Researcher: The target is a DUF1349 domain-containing protein from Sphaerochaeta, possibly just one domain of it: MGKPRSWDKDHRTVSLSVEPQMHLPDGPLLLAVSDDDFSCNMTLSSSGNHVFAGVCFYHLDTDYIGIGISTESLEIHVMINGFLNYSRIPLKEGSNQAIWSMKRRGSHLSIGYRRQSSDSVTWVGSYTLPGIQKSVSFGPYFANEGSEDAKASMSALDYKKEI

The starting design is an 87-residue minibinder: MKISFKLIQRSADSDEEEEIEVSGDSPEEIVEAIKEVELSYEAASAILFLLDQFGYEEILEELEEIFEERKEKKLEKKGKNRVIIEL

A model of the two together, with the target as the first chain:
Amino acid sequence: MGKPRSWDKDHRTVSLSVEPQMHLPDGPLLLAVSDDDFSCNMTLSSSGNHVFAGVCFYHLDTDYIGIGISTESLEIHVMINGFLNYSRIPLKEGSNQAIWSMKRRGSHLSIGYRRQSSDSVTWVGSYTLPGIQKSVSFGPYFANEGSEDAKASMSALDYKKEI
Amino acid sequence: MKISFKLIQRSADSDEEEEIEVSGDSPEEIVEAIKEVELSYEAASAILFLLDQFGYEEILEELEEIFEERKEKKLEKKGKNRVIIEL
């Protein structure tokens, strides 16, 4: 019997390890590049209290927007021209799983989340980045503030180009 | 079909990072380019996931075979696991 795969074709899920003390943008970061206006949903999960799973609009390590959730808090990274504005908001009922929503409308980038498909999206904010007139990179990120390796996973990615 | 991957990997035992870029204009070119690159098991899995989710099914089975064959050799690469695919 072979080892379990990180990629599970039957459930269309990928699992990743997140090393201790890995923070955006240095941890796992899985990006697609798009020229379009779009909407994208994805389900992200993480293990442990010190692990964040979230989504990122990315241009450069000096220019990105990352928003993620752990069981205890929501974190927001706004990195513009190398200057980080970091916020952390405690959550009364955090979760190690969330459905993330990303939208692009020209230079306007929106990120929100919900705990289950029946909920309405909680839109965290709307942002812009320098340098994204044509293309922007987007996708999940994972971070680990703990002292041990942790697991994170992604499934149910649904990308829709807007006309 | 144009596909591009960028990855940053490092050995578990060192701070040396390597950036790997793989691109091609056809399924055959992508498969051949990937054969020339050593990827971590997790990076390979992320590539398969992205290709599946973005509908590049034609090359998915072939890449699965390549990565399955490689996992028995086990590459000790860790790092950022950045994977970028152009849509």

How does it sit?

Modeller: The binder's second helix lies across target Trp7, Val14, Leu30 and Leu157, with binder Phe49 at the centre. Its third strand pairs with the target strand from Leu29 to Val33. Every structure and outcome here is a computed prediction, with no affinity measured. Each trial is compared with the reference, the best design so far.

Researcher: In the second helix, Asp52 packs on target Trp7 and forms a salt bridge with Arg12, while Gln53 hydrogen-bonds to the backbone of target Leu157. Would Asp52→Phe with Gln53→Arg be a step backward?

Modeller: Yes, predicted binding worsens, and no reliable pose emerges. Losing those polar contacts may be why, though neither replacement is isolated. The starting design remains the reference.

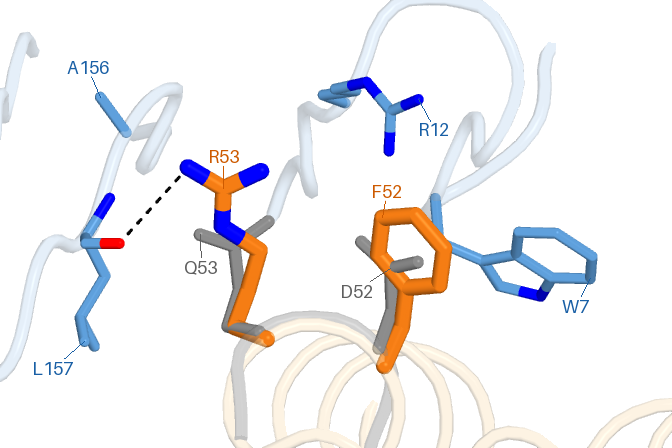
Asp52→Phe and Gln53→Arg beside target Trp7, Arg12 and Leu157, with old side chains gray, new ones orange and target residues blue. The close-ups each come from a single predicted structure, whose polar contacts are dashed; some don't hold up in repeat predictions, and the text doesn't count them.

Researcher: Lys80, in a binder loop, forms a salt bridge with target Asp26. Does Lys80→Phe make this a better binder?

Modeller: Yes, far better in the prediction, and it becomes the reference. The ring rests on target Leu16, Pro28 and Leu30, and binder Asn81 gains backbone pairing with Leu29. Covering that hydrophobic patch probably outweighs the lost salt bridge.

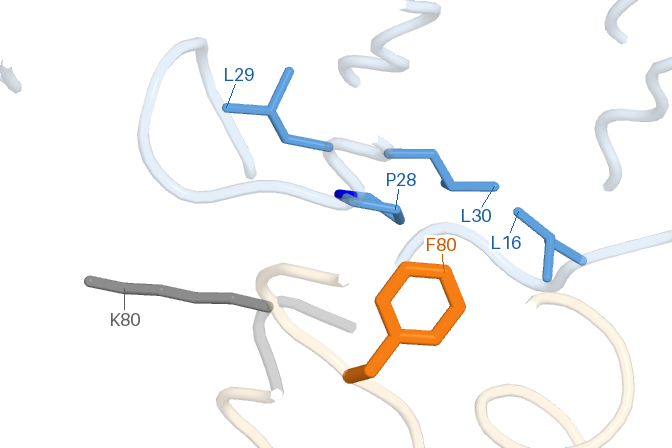
Lys80→Phe by target Leu16, Pro28 and Leu30, with the old binder overlaid on the new pose.

Researcher: Tyr41, in the second helix, only grazes target Ser6. Is binding better after Tyr41→Glu, or not?

Modeller: Not better; it is predicted to be about unchanged. Glutamate merely brushes target Pro4, Arg5 and Ser6, so neither side chain seems to contribute much. Tyr41 stays.

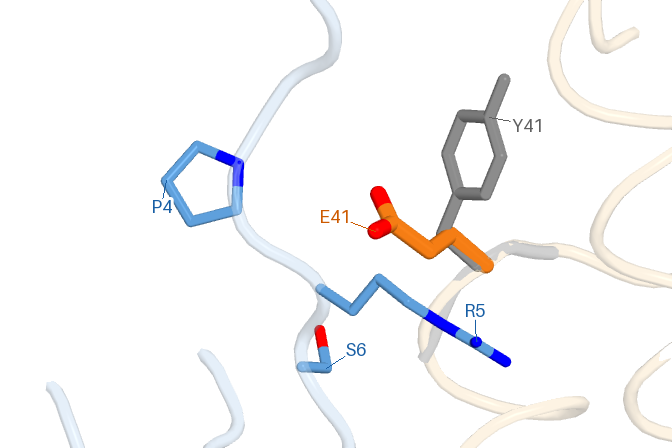
Tyr41→Glu near target Pro4, Arg5 and Ser6.

Researcher: Asn81, in the third strand, pairs with target Leu29 through its backbone. Would Asn81→Lys set the binder back?

Modeller: No, it is a predicted step forward, and the new reference. Lysine keeps the pairing and forms a salt bridge with target Asp26, plausibly restoring what Lys80 once supplied. Binder Arg10 also shifts from target Glu19 toward Met22 and Asp26.

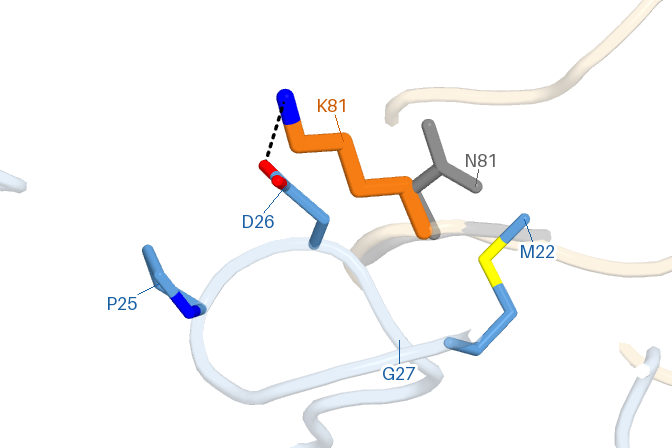
Asn81→Lys near target Pro25, Asp26 and Gly27.

Researcher: Tyr41 now touches target Lys3. Arg82, in the third strand, packs on target Leu29 and Leu31, hydrogen-bonds to Pro25 and Tyr58, and pairs with Asp61's charge. Does Tyr41→Glu with Arg82→Leu improve the binder?

Modeller: No, it is computed to be much the same, so neither is kept. Leu82 retains only the leucine contacts, while Glu41 hydrogen-bonds to target Arg5 and Ser6. Gains may offset losses, or the arginine's polar contacts may matter little.

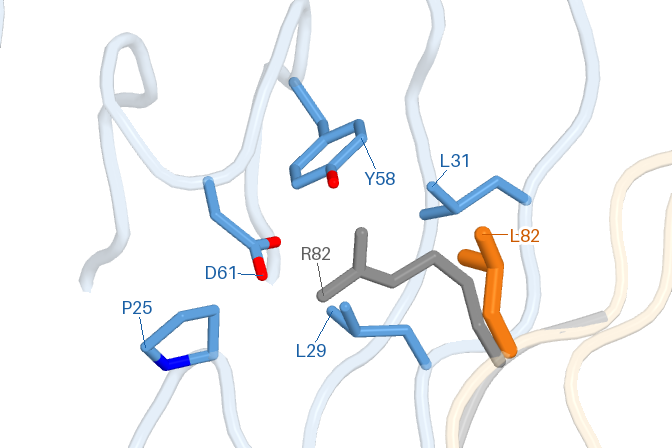
Arg82→Leu among target Pro25, Leu29, Leu31, Tyr58 and Asp61.

Researcher: Ser45, in the second helix, touches target Ser6, Trp7 and Val14. Ile85, in the third strand, packs on target Ala32. Is binding better after Ser45→Ala with Ile85→Lys, or not?

Modeller: Not. It is predicted to be worse, and both are dropped. Ala45 loses Val14, while Lys85 keeps its backbone pairing but loses Ala32. Either loss of packing could be responsible.

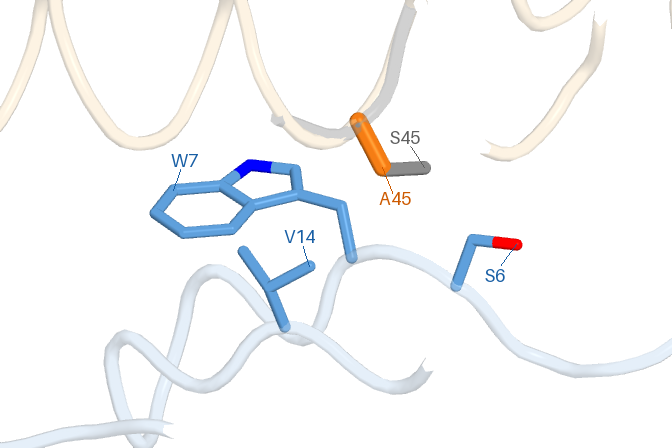
Ser45→Ala beside target Ser6, Trp7 and Val14.

Researcher: Would Tyr41→Glu alone be a step backward on this reference, where the tyrosine rests on target Lys3?

Modeller: No, the prediction is more like standing still. Glutamate again only skims target Pro4, Arg5 and Ser6, suggesting a tolerant edge position. The reference stands.

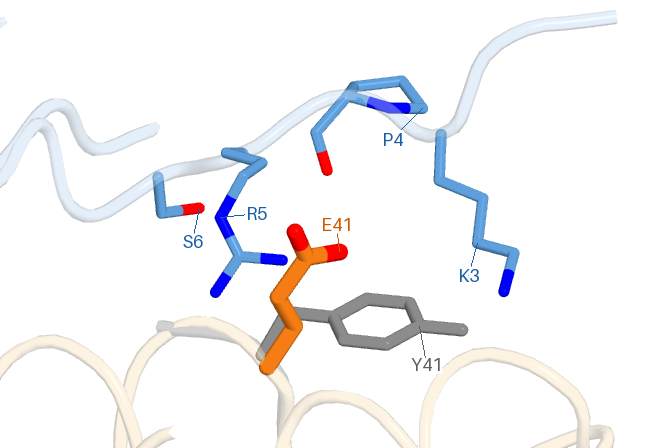
Tyr41→Glu near target Lys3, Pro4, Arg5 and Ser6.

Researcher: Ser45 still touches target Ser6, Trp7 and Val14, while Glu62, in the third helix, has no consistent contact. Does Ser45→Tyr with Glu62→Lys make a better binder?

Modeller: Yes, the prediction says it does, and both enter the reference. Tyr45 adds target Arg5 to the serine's contacts, and binder Glu42 gains a salt bridge with that arginine. Lys62 makes no lasting contact, so fuller packing at 45 is the likelier cause, though it isn't isolated.

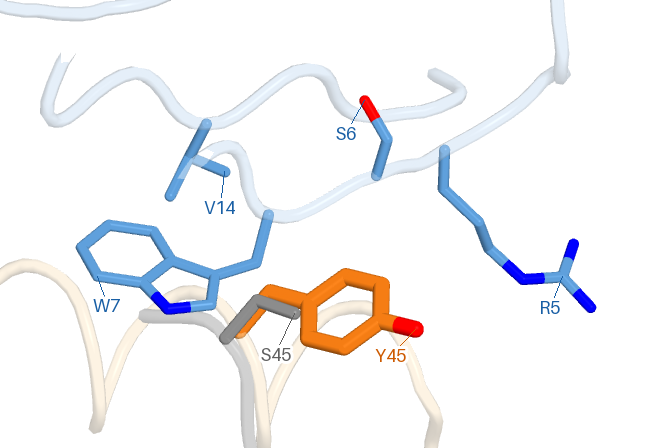
Ser45→Tyr against target Arg5, Ser6, Trp7 and Val14.

Researcher: Lys81 lies against target Asp26, and the terminal Leu87 packs on target Ala32 and Tyr159. Is binding better after Lys81→Tyr with Leu87→Val, or not?

Modeller: Not. It is modelled as far worse, and neither is kept. Tyr81 leaves Asp26 for target Pro28 and Leu30, while the shorter Val87 trades its hydrophobic partners for Ser34. Both ends of the strand change, so either could be at fault.

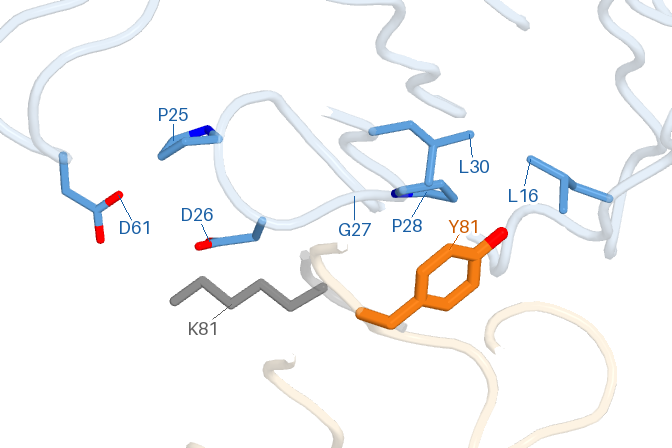
Lys81→Tyr near target Asp26, Pro28 and Leu30.

Researcher: Glu42, in the second helix, packs on target Leu16 and forms a salt bridge with Arg5. Glu64, in the third, bonds to target Trp7 and Lys9. Would Glu42→Ala with Glu64→Asp be a step backward?

Modeller: Yes, expected binding worsens, so both glutamates stay. The shorter side chains hardly reach their partners, and both salt bridges disappear. Length probably matters alongside charge, though the two effects can't be separated.

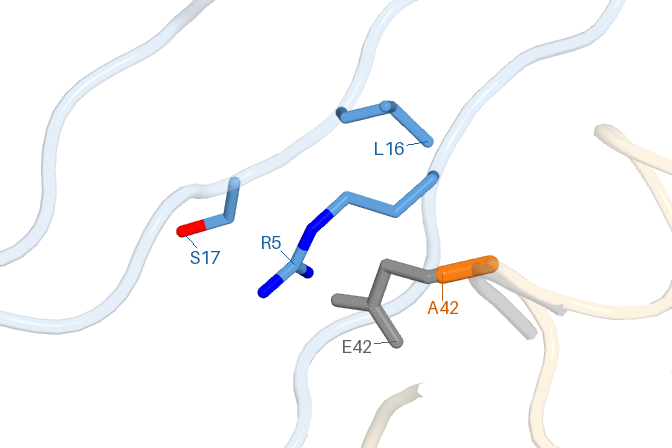
Glu42→Ala near target Arg5, Leu16 and Ser17.

Researcher: Ile85 packs on target Ala32 and pairs with the Leu31 and Val33 backbone. Does Ile85→Phe make a better binder?

Modeller: No, it is predicted to be about the same, and Ile85 stays. Phenylalanine keeps the pairing but loses Ala32, while binder Leu87 gains contacts, including target Phe138. Another hydrophobic residue seems acceptable here.

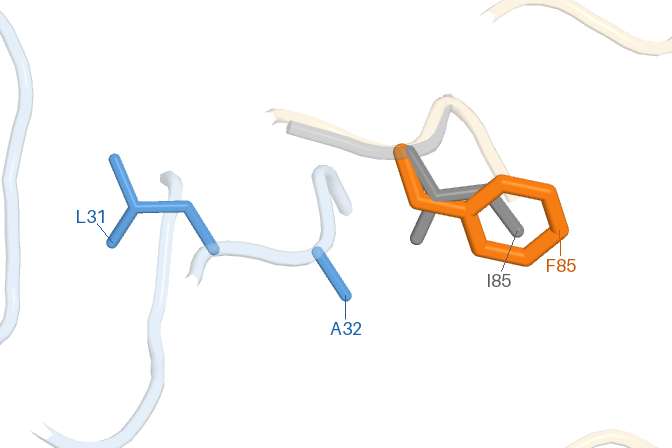
Ile85→Phe beside target Leu31 and Ala32.

Researcher: At that same contact with target Ala32, is binding better after Ile85→Lys alone, or not?

Modeller: Not. The prediction is far worse, with no dependable pose, and the reference holds. A charge is probably costly where these strands meet, which could also explain the earlier loss with Ala45.

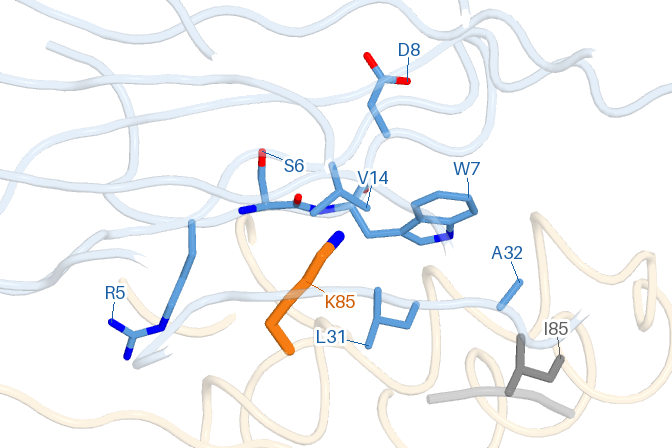
Ile85→Lys overlaid on the earlier design's pose, with target Trp7, Val14, Leu31 and Ala32.

Researcher: Leu48, in the second helix, packs on target Trp7. Would Leu48→Glu be a step backward?

Modeller: Yes, predicted binding worsens sharply, so Leu48 stays. Glutamate still touches Trp7, but binder Tyr41 and Glu42 lose their packing on target Arg5. A carboxylate is likely a poor cover for the indole ring.

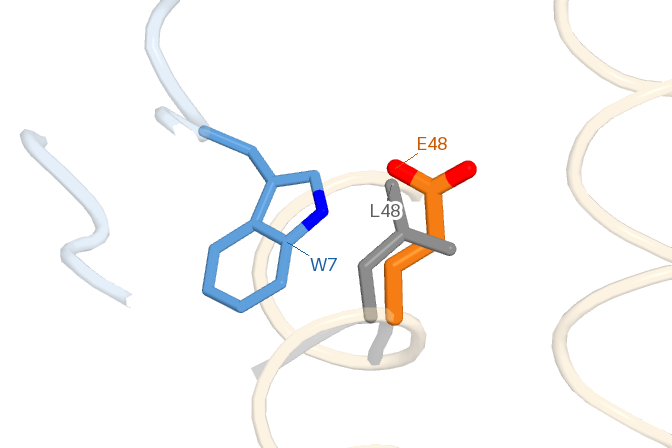
Leu48→Glu beside target Trp7.

Researcher: Tyr45 covers target Arg5, Ser6, Trp7 and Val14. Does Tyr45→Leu improve the binder?

Modeller: No, it is essentially no different in the prediction, and Tyr45 stays. Leucine keeps those contacts and adds target Leu16, while binder Phe49 loses Trp7 and Leu30. Hydrophobic bulk seems to suffice without a ring.

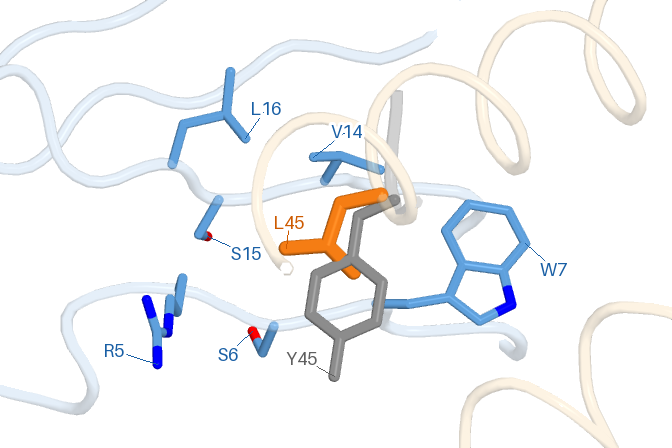
Tyr45→Leu among target Arg5, Ser6, Trp7, Val14 and Leu16.

Researcher: Back at the isoleucine on target Ala32, is binding better after Ile85→His, or not?

Modeller: Not. It is computed to be far worse, and is dropped. The backbone pairing survives, but the Ala32 contact goes. Phenylalanine loses that contact too and is tolerated, so polarity is the likelier problem, as with lysine.

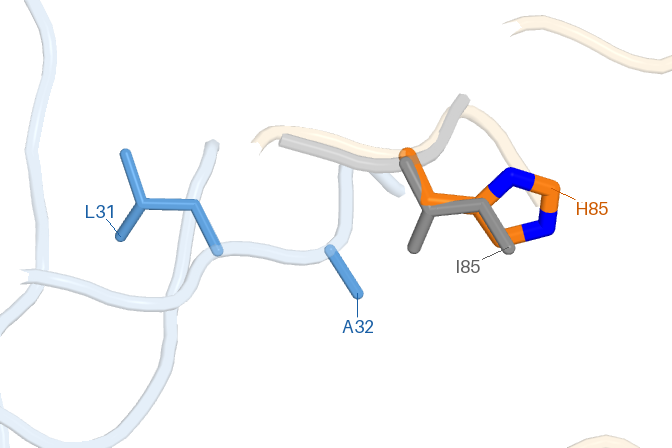
Ile85→His beside target Leu31 and Ala32.

Researcher: Glu61, in the third helix, has no regular target contact, and Phe80 sits on target Leu16 and Pro28. Would Glu61→Tyr with Phe80→Trp be a step backward?

Modeller: Yes, a large one in the prediction, so neither is kept. Trp80 adds target Leu29 and Leu30, but binder Glu42 loses Leu16, and Tyr61 stays off the target. The larger ring may crowd its neighbours, though the tyrosine could instead disturb the binder itself.

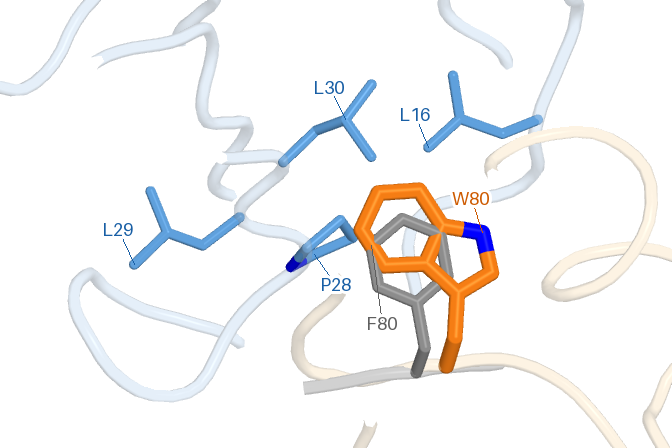
Phe80→Trp against target Leu16, Pro28, Leu29 and Leu30.

Researcher: Ala46, in the second helix, packs on target Leu30, and Leu60, in the third, only brushes target Trp7. Does Ala46→Val with Leu60→Asn make a better binder?

Modeller: No, a far worse one by prediction, and the reference stands. Both keep similar contacts, so these explain little, although binder Glu42 swaps target Arg5 for Ser17. Branched valine may fit the helix poorly, or asparagine may weaken the binder's own packing.

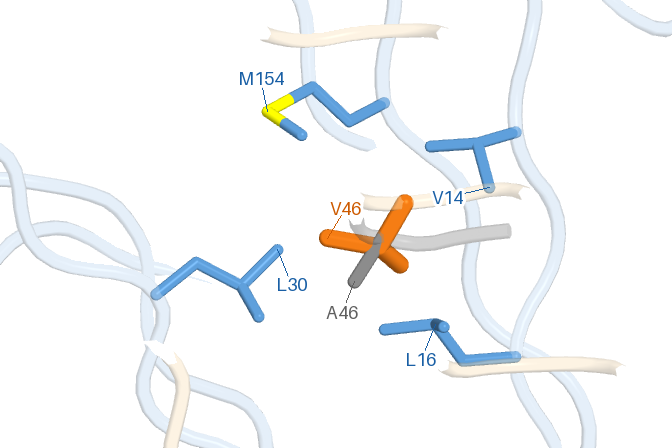
Ala46→Val near target Val14, Leu16, Leu30 and Met154.

Researcher: Arg10, in the first strand, forms a salt bridge with target Glu19 and also contacts Met22 and Asp26. Is binding better after Arg10→Lys, or not?

Modeller: Not better; it is predicted to be about unchanged, and Arg10 stays. Lysine keeps only the salt bridge, suggesting that the other contacts add little.

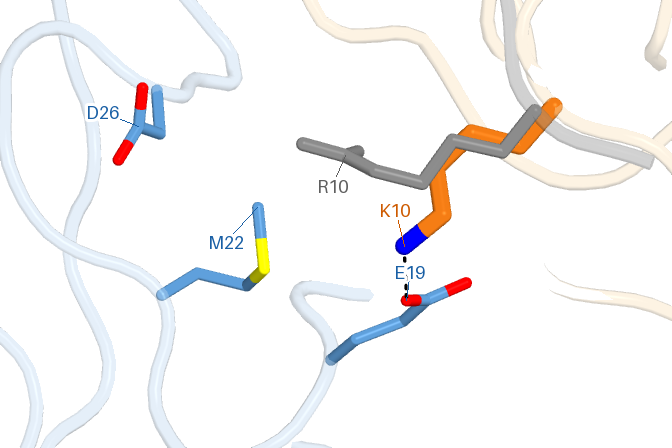
Arg10→Lys near target Glu19, Met22 and Asp26.

Researcher: Which design is best overall?

Modeller: The one carrying Ser45→Tyr, Glu62→Lys, Lys80→Phe and Asn81→Lys. It is predicted to bind far better than the start, with a confidently modelled interface.

Its sequence is: MKISFKLIQRSADSDEEEEIEVSGDSPEEIVEAIKEVELSYEAAYAILFLLDQFGYEEILEKLEEIFEERKEKKLEKKGFKRVIIEL

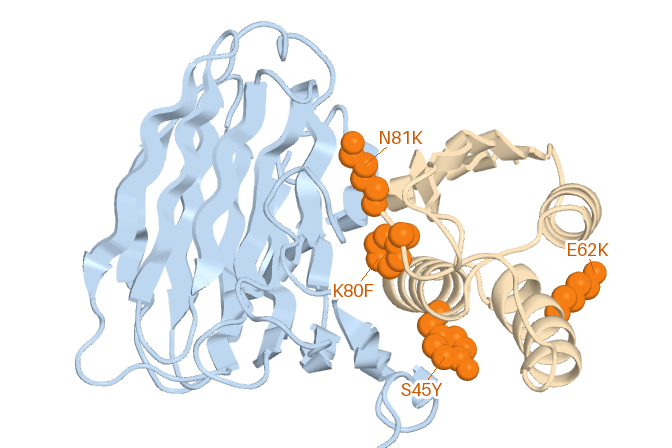
The final complex, with the target pale blue, the binder pale orange and side chains that differ from the start as orange spheres.

Researcher: What does this target want from a binder?

Modeller: The predictions favor hydrophobic cover on two patches: binder Phe80 on target Leu16 and Pro28, and binder Leu48 with tyrosine or leucine at 45 around target Trp7. Phe49 lies centrally, though it is never varied. They also favor a binder strand paired along target Leu29 to Val33, with isoleucine or phenylalanine at 85 and lysine at 81 near target Asp26.

Binder Glu42, Asp52 and Glu64 complement target Arg5, Arg12 and Lys9. These look worth keeping, as do binder Ala46, Gln53, Leu60 and Leu87, but the evidence comes only from paired replacements. Binder positions 10, 41 and perhaps 82 tolerate the alternatives tried. The predictions argue most clearly against lysine or histidine at 85 and glutamate at 48, and more tentatively against enlarging Phe80.